# Designing a minibinder for a Micromonospora anti-sigma factor antagonist

The target is an anti-sigma factor antagonist from Micromonospora globispora, or possibly one domain of it.

Target sequence: MGQSSDRFHVEMSVGDLVVDVRAVGEVDIATVGSFRAALWAAPARPVLRVDLSGVRVLSAAGVRALVAAHLRVRARGGELELVDPDPVVARVLRATGLQRVMPVRQSALAGELVPA

Starting minibinder sequence: QDDKEELGILIFNVFAEELKENVEDDEEIAEVIERFEEKGDKISAEAFYDLFKKFLNEKIEEYPDDISEEEFDKILLNAFKKALKIMLKKLEQ

Structure prediction before any mutation:
């Protein structure tokens, strides 16, 4: 009956300058605790990079977790950035105004398609 | 860089909802949120953010690197409450 773990997991990679946190699945009230715990466990580095490419759902609870993480990272002298949201998640970031608070970036390869 | 107003608005929207969920313990804060929503165009979101940031930084500097997640959440909510109370008091003058 542990069905929430099938809907969400986090992968973390710690470098000298960047901590990469990749969120995969649905971030909602049932799963946000795992998301928050991973963001909190990230050691202090100049950049905390949160990869959203695997996120299918980002609820208000997830947005709230990102705001709290942003404030903590800034208090420790770092910057939180969001990477590669799909169009649905990007719409949530825009509707909440989160993209005006922290950088939202596409990976370096996102623009490889060349118009014919 | 010039995103203090946007940060103030975002922080208010996020934490006002959280405080409404926990309002049973603080009728004063429920009143402050209601007054802010009624008079939002008269409260500078940038001034609110500056106060919020000041109170947050004061508490972070008092606690070194061993602040727990729960304690940090309480510090955020307390900074939010204090900033709103000051902003509301200025409006009542």
């Amino acid at each position: 009956m542990g069905q929430s773990s099938d809907r969400f997991h986090v992968e973390m990679s710690v470098g000298d300058l960047v901590v990469d946190v990749r969120a995969v699945g649905e971030v909602d009230i049932a799963t946000v605790g795992s998301f928050r715990a991973a963001l909190w466990a990230a050691p202090a580095r100049p950049v905390l990079r949160v990869d959203l490419s695997g996120v299918r759902v980002l609820s208000a609870a997830g947005v709230r977790a990102l705001v709290a993480a942003h404030l903590r990272v800034r208090a420790r002298g770092g910057e939180l950035e969001l990477v590669d949201p799909d169009p649905v998640v990007a719409r949530v970031l825009r509707a909440t105004g989160l993209q005006r608070v922290m950088p939202v970036r596409q990976s370096a390869l996102a623009g490889e398609l060349v118009p014919a | 860089q010039d995103d203090k107003e946007e940060l103030g608005i975002l922080i208010f929207n996020v934490f006002a909802e959280e405080l409404k969920e926990n309002v049973e313990d603080d009728e004063e804060i429920a009143e402050v949120i209601e007054r802010f929503e009624e008079k939002g165009d008269k409260i500078s979101a940038e001034a609110f953010y500056d106060l919020f940031k000041k109170f947050l930084n004061e508490k972070i500097e008092e606690y070194p690197d061993d602040i727990s997640e729960e304690e940090f959440d309480k510090i955020l909510l307390n900074a939010f409450k204090k900033a709103l109370k000051i902003m509301l008091k200025k409006l009542e003058q």

All structures and binding changes described here are computed predictions, not laboratory measurements.

## The first helix and the target's hydrophobic patch

The first trial mutates the binder with L10P, and the predicted complex seems more loosely bound. L10, in the binder's first helix, rests against the target's V67, L98 and V101, whereas the proline variant cannot be placed reliably. Proline lacks a backbone amide hydrogen and reaches less far than leucine, so it probably disturbs both the helix and this hydrophobic contact. The starting design remains the parent sequence.

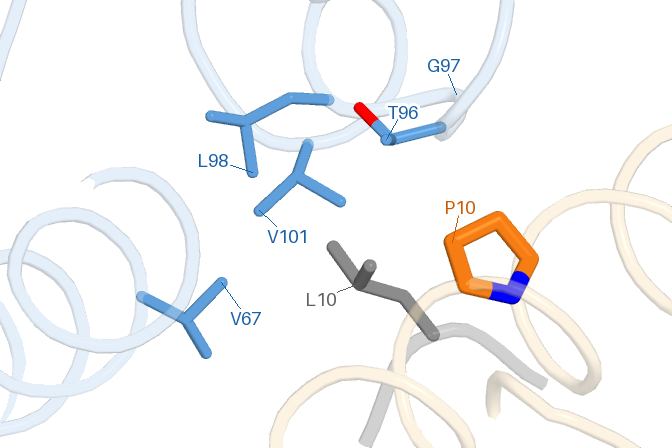
L10P near the target's V67, L98 and V101, with the old side chain in gray, the new one in orange and target residues in blue. The close-ups each come from a single predicted structure, whose polar contacts are dashed; the text follows the consensus of the predictions, so the two can differ.

Next comes I11Y, with affinity predicted to stay about level with the parent sequence. I11 touches the target's L71, and the larger tyrosine reaches V67 as well. However, the binder's L10 loses its own contact with V67, so one contact may simply replace another. The mutation is not kept.

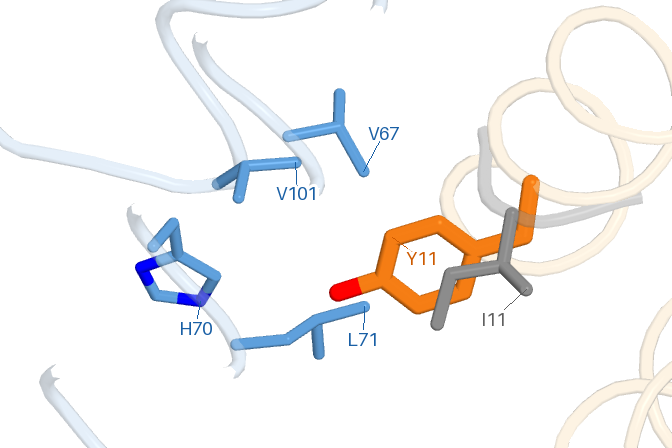
I11Y beside the target's V67 and L71.

A binder with L10F, V14P and F52Y should bind less avidly than the parent sequence, according to the prediction. In the parent, L10 sits on the hydrophobic patch, V14 lies against the target's R64, and F52, in the third helix, meets the target's L71. The variant's placement is uncertain. A proline within the first helix is a natural suspect, but the effects cannot be separated, and all three mutations are dropped.

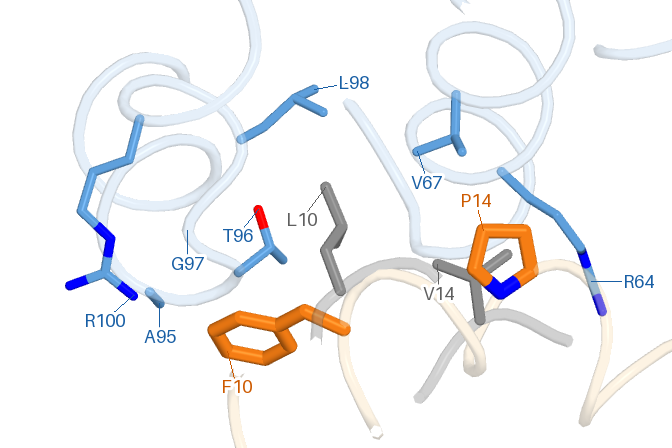
L10F and V14P, overlaid on the earlier design's pose, near the target's R64, V67 and L98.

The model suggests that L7V with D73Y leaves affinity roughly where it was. Valine preserves the contact L7 makes with the target's V101. In the fourth helix, Y73 gives up the aspartate's salt bridge to the target's R36 and instead leans against R36 and A68, while the binder's F15 gains a contact with the target's V67. The bridge appears replaceable in this combination, but the parent sequence stays unchanged.

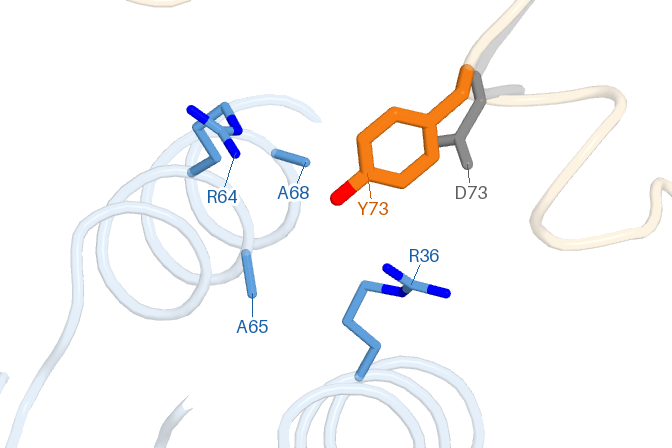
D73Y with the target's R36, R64 and A68.

## The rims around target residues R100, W40 and R64

With E6T, the complex is predicted to be more tightly bound. E6, in the first helix, lies against the target's R100 and forms a salt bridge with it. Threonine hydrogen-bonds to R100 instead and also touches G97 and V101, although the binder's D73 loses its bridge to the target's R36. A short side chain bearing both a hydroxyl and a methyl group seems to suit this spot, where polar and hydrophobic surfaces meet. The E6T design becomes the parent sequence.

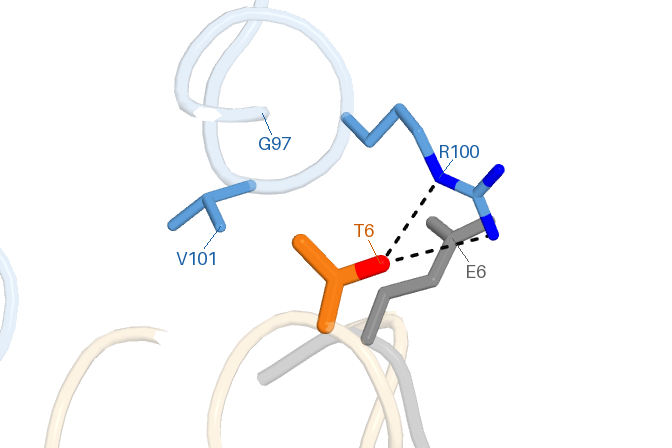
E6T next to the target's G97, R100 and V101.

For the trial combining E17D, S68R and E69D, predicted affinity falls below that of the parent sequence. D17 only grazes the target's R64, and loop position 68 stays at the fringe of the target's W40 as either serine or arginine. The clearest change is in the fourth helix, where D69 still touches W40 but loses the glutamate's salt bridge to the target's R36. Aspartate may be too short here, and a restored bridge from the binder's D73 to R36 does not rescue the variant, which is discarded.

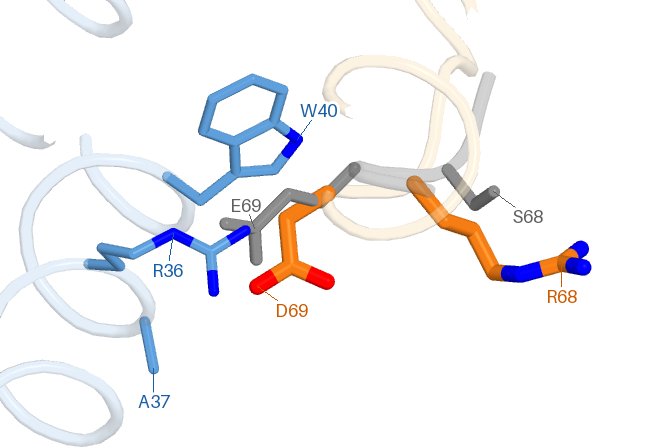
E69D and S68R by the target's R36 and W40.

The binder with L7N, E17D and I67V is expected to bind far less avidly than the parent sequence, and it has no dependable modelled position. In the parent, E17 makes no lasting target contact and the loop residue I67 only brushes the target's W40, but L7 sits against the target's V101. Putting a polar asparagine at that hydrophobic contact is the likeliest cause, though it is not tested alone. None is retained.

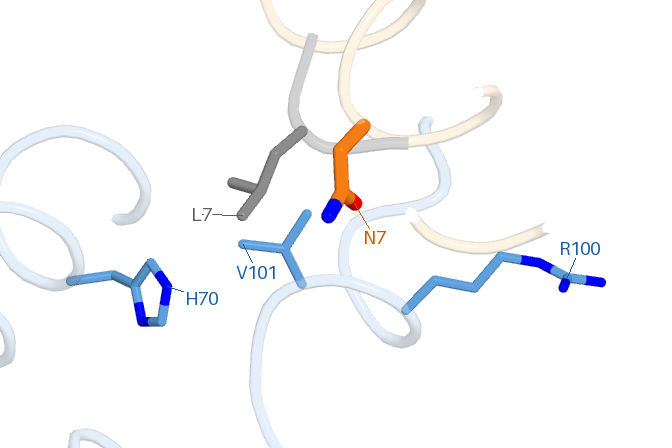
L7N near the target's H70, R100 and V101.

The model suggests that E18D, S68A and F72N together leave affinity much lower than before, with the binder's placement unresolved. The parent's E18 and S68 are marginal to the target's R64 and W40, respectively, whereas F72, in the fourth helix, lies against the target's W40 and R72. Asparagine cannot supply the same broad aromatic face, which plausibly explains much of the loss. The variant is set aside.

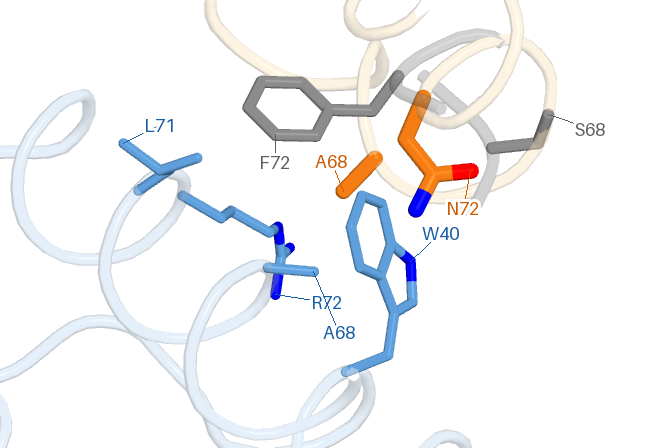
F72N and S68A, superposed on the earlier design's pose, with the target's W40, A68 and R72.

With T6Q, V14D and F52K, the predicted complex seems far more loosely bound, and its arrangement is unclear. The mutations remove the threonine that hydrogen-bonds to the target's R100 and put charges where V14 meets the target's R64 and F52 meets its L71. An aspartate near an arginine might look attractive, but aspartate is a poor helix former, and lysine is a poor partner for leucine. Any of the three could contribute, and none is kept.

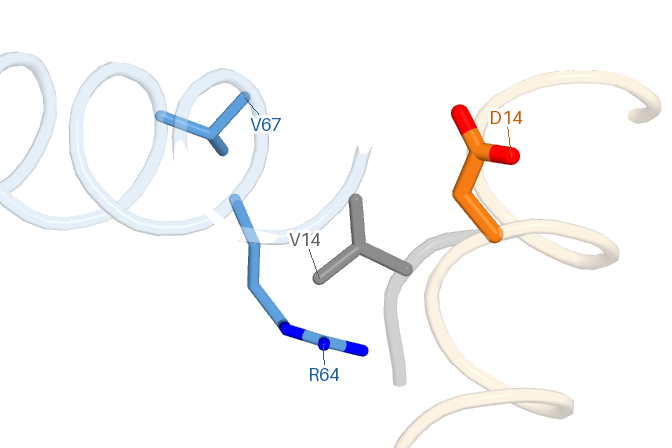
V14D, laid onto the earlier design's pose, beside the target's R64 and V67.

The next trial is E18Y, and predicted affinity is essentially unchanged. E18, in the first helix, makes only glancing contact with the target's R64, while tyrosine settles against it. Aromatic rings often pair well with arginine, yet this added contact brings no clear benefit. The E6T design remains the parent sequence.

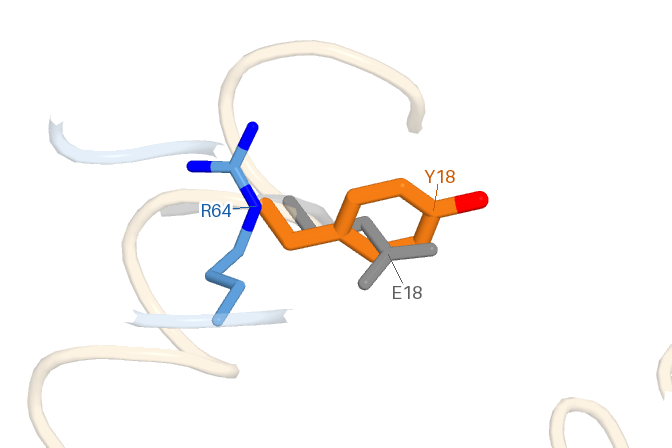
E18Y alongside the target's R64.

## The target surface from R74 to L98

A binder carrying D2Y and L10F is predicted to bind much less avidly than the parent sequence. There, D2 forms a salt bridge with the target's R74, and L10 fits against the target's V67 and L98. The variant yields no trustworthy arrangement. Losing the bridge may matter, and so may forcing a rigid ring into the space leucine occupies. Both mutations are dropped.

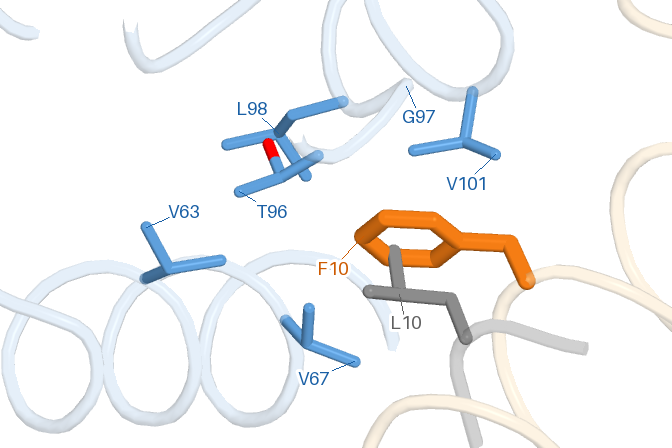
L10F among the target's V63, V67, L98 and V101.

The model suggests that L10F with F72Y leaves affinity far lower than before, again without a settled placement. F72Y adds only a hydroxyl to the ring that meets the target's W40 and R72. L10F has now appeared with several different partners, always in a variant predicted to be weaker, which suggests that phenylalanine fits poorly against the target's V67 and L98. The parent sequence stands.

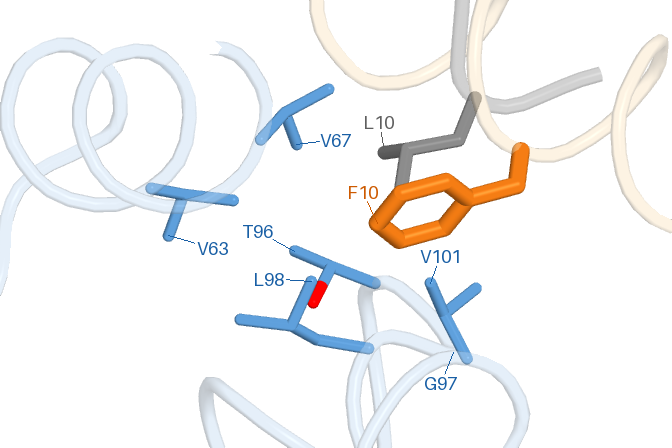
L10F facing the target's V67, G97 and L98.

With T6Q, F52Y and S68I, the modelled complex seems more loosely bound, and its geometry is uncertain. Glutamine replaces the compact threonine beside the target's G97, R100 and V101, tyrosine brings a hydroxyl near the target's L71, and isoleucine enlarges a loop residue at the edge of the target's W40. Undoing threonine's fit is a reasonable explanation, since the similarly long glutamate also fares worse at position 6, but it is not isolated. The variant is not kept.

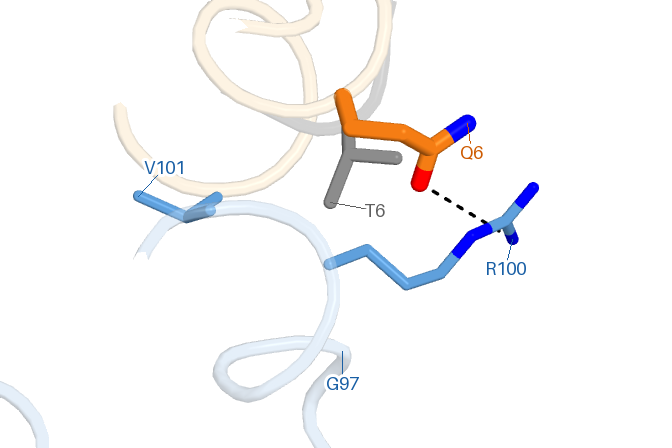
T6Q with the target's G97, R100 and V101.

## The contacts at target residues H70 and W40

For D3Y with F72Y, predicted affinity rises far above that of the parent sequence. Near the start of the first helix, D3 forms a salt bridge with the target's R100. Y3 instead lies against the target's H70 and V101 and hydrogen-bonds to H70 and R74. Y72 keeps the phenylalanine's contacts with the target's W40 and R72, adds A68, and hydrogen-bonds to the backbone of A68 and R72. Elsewhere, the binder's L7 reaches the target's H70 and D73 pairs with the target's R64, while D2 loses its bridge to R74.

Each tyrosine seems to use both its ring and its hydroxyl, though their shares of the gain are unknown. The result also points to L10F as the main problem in the earlier pairing with F72Y. This design becomes the parent sequence.

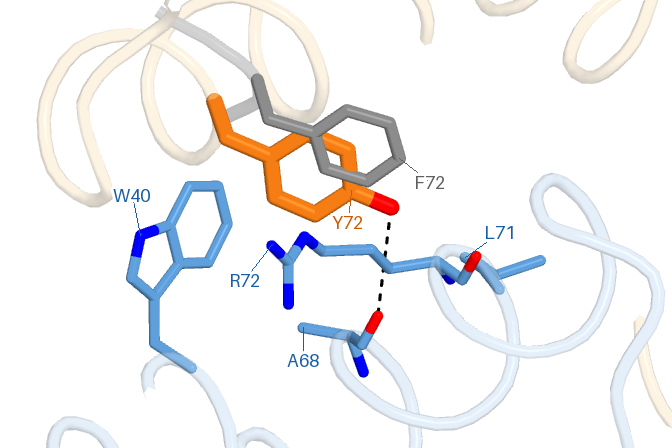
F72Y against the target's W40, A68 and R72.

The binder with Y3F, L10V and F15E should, by prediction, bind far less avidly than the new parent sequence. Lacking the hydroxyl, F3 loses the hydrogen bonds to the target's H70 and R74 and touches only V101. V10 meets the target's G97 but no longer reaches V67, T96 or L98. E15 adds a salt bridge to the target's R64, which F15 merely lies against, but this apparently cannot offset the losses. The binder's T6 and I67 also lose contact with the target's G97 and W40, respectively. All three mutations are dropped.

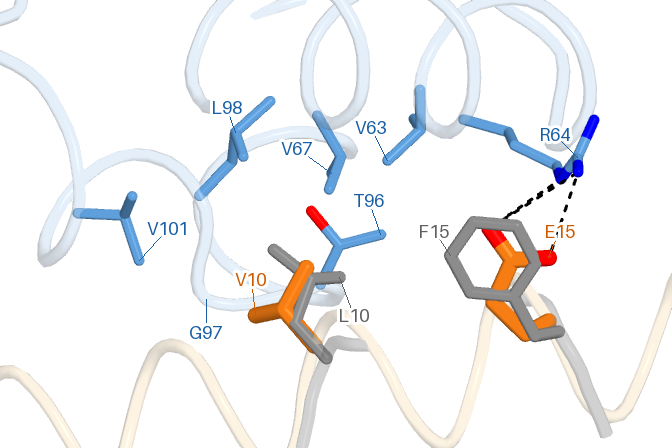
L10V and F15E near the target's R64, V67, G97 and L98.

The model suggests that Y3Q with E69L leaves affinity lower than before. Q3 hydrogen-bonds to the backbone of the target's V101 but gives up the tyrosine's hold on H70 and R74. Nearby, the binder's T6 slips from G97 and V101, and L7 from H70, hinting that Y3 helps seat this end of the helix. L69 still touches the target's R36 and W40 but cannot form a salt bridge. Either mutation could be costly, and neither is kept.

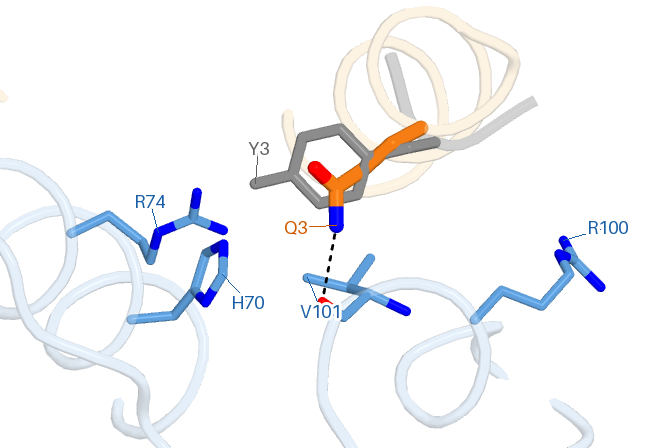
Y3Q by the target's H70, R74 and V101.

With Y3E, L7V and E69D, the predicted complex seems much more loosely bound, and no reliable arrangement emerges. The variant removes the ring that meets the target's H70 and V101, shortens the leucine touching those same residues, and shortens the acid that pairs with the target's R36. L7V was tolerated in an earlier combination, so suspicion falls more on the other two mutations. The parent sequence is unchanged.

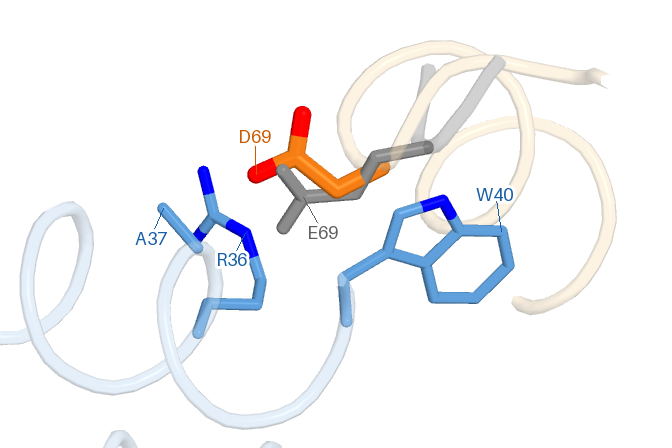
E69D beside the target's R36 and W40.

For L7M, L10I and D73E, predicted affinity improves on the parent sequence. The longer, flexible M7 keeps leucine's contacts with the target's H70 and V101 and extends to L71, which the binder's I11 no longer touches. I10 keeps the target's L98 and exchanges V67 and T96 for G97 and V101. E73 retains the salt bridge to the target's R64 but not the one to R36. The binder's Y3 also settles against the target's R74, while T6 leaves G97. A better fit on the hydrophobic patch may explain the gain, but no single mutation can be credited. All three are carried forward.

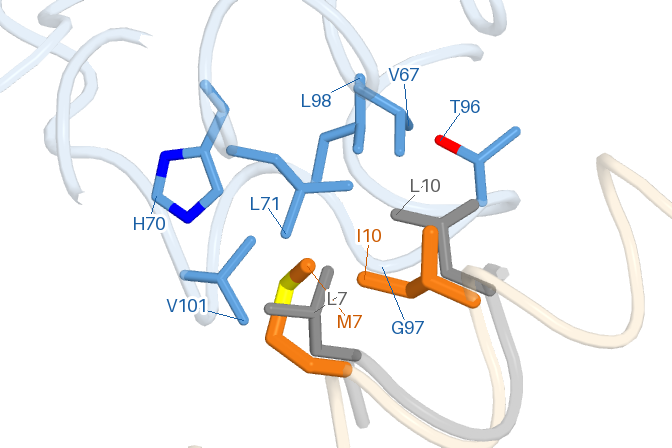
L10I and L7M against the target's H70, L71, G97, L98 and V101.

## What the target wants from a binder

The best design overall carries D3Y, E6T, L7M, L10I, F72Y and D73E. It is predicted to bind far more tightly than the starting design, with a confidently modelled interface.

Final sequence: QDYKETMGIIIFNVFAEELKENVEDDEEIAEVIERFEEKGDKISAEAFYDLFKKFLNEKIEEYPDDISEEEYEKILLNAFKKALKIMLKKLEQ

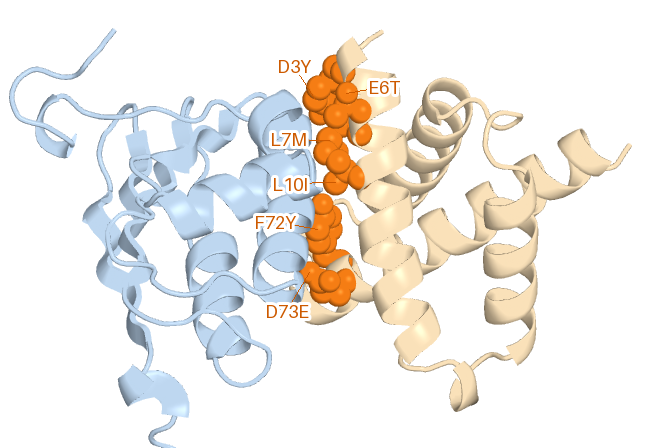
The whole final complex, with the target in pale blue, the binder in pale orange and side chains that differ from the start as orange spheres.

On the binder's first helix, the predictions favor tyrosine at position 3, offering a ring and a hydroxyl to the target surface around H70 and R74, and threonine at position 6, hydrogen-bonding to the target's R100. Positions 7 and 10 suit aliphatic side chains, with methionine and isoleucine together covering the target's L71, L98 and V101. V14 and F15 lie against the target's R64, and the third helix contributes F52 against its L71.

On the fourth helix, the predictions favor tyrosine at position 72, lying against the target's W40 and hydrogen-bonding to the target backbone. They also support keeping glutamate at position 69 for the target's R36. In the final design, E73 and E18 pair with the target's R64, and L76 rests on its A68.

The predictions argue against proline in the first helix, phenylalanine at position 10, and polar or charged replacements for the hydrophobic residues at positions 7, 14 and 52. They also discourage giving up Y3, E69 or the ring at position 72, although most of this evidence comes from combined mutations. Extra contacts at positions 11 and 18 bring no clear gain, and several salt bridges prove expendable. Despite its many arginines, this target appears to favor close-fitting side chains with well-placed hydroxyls over charge pairing alone.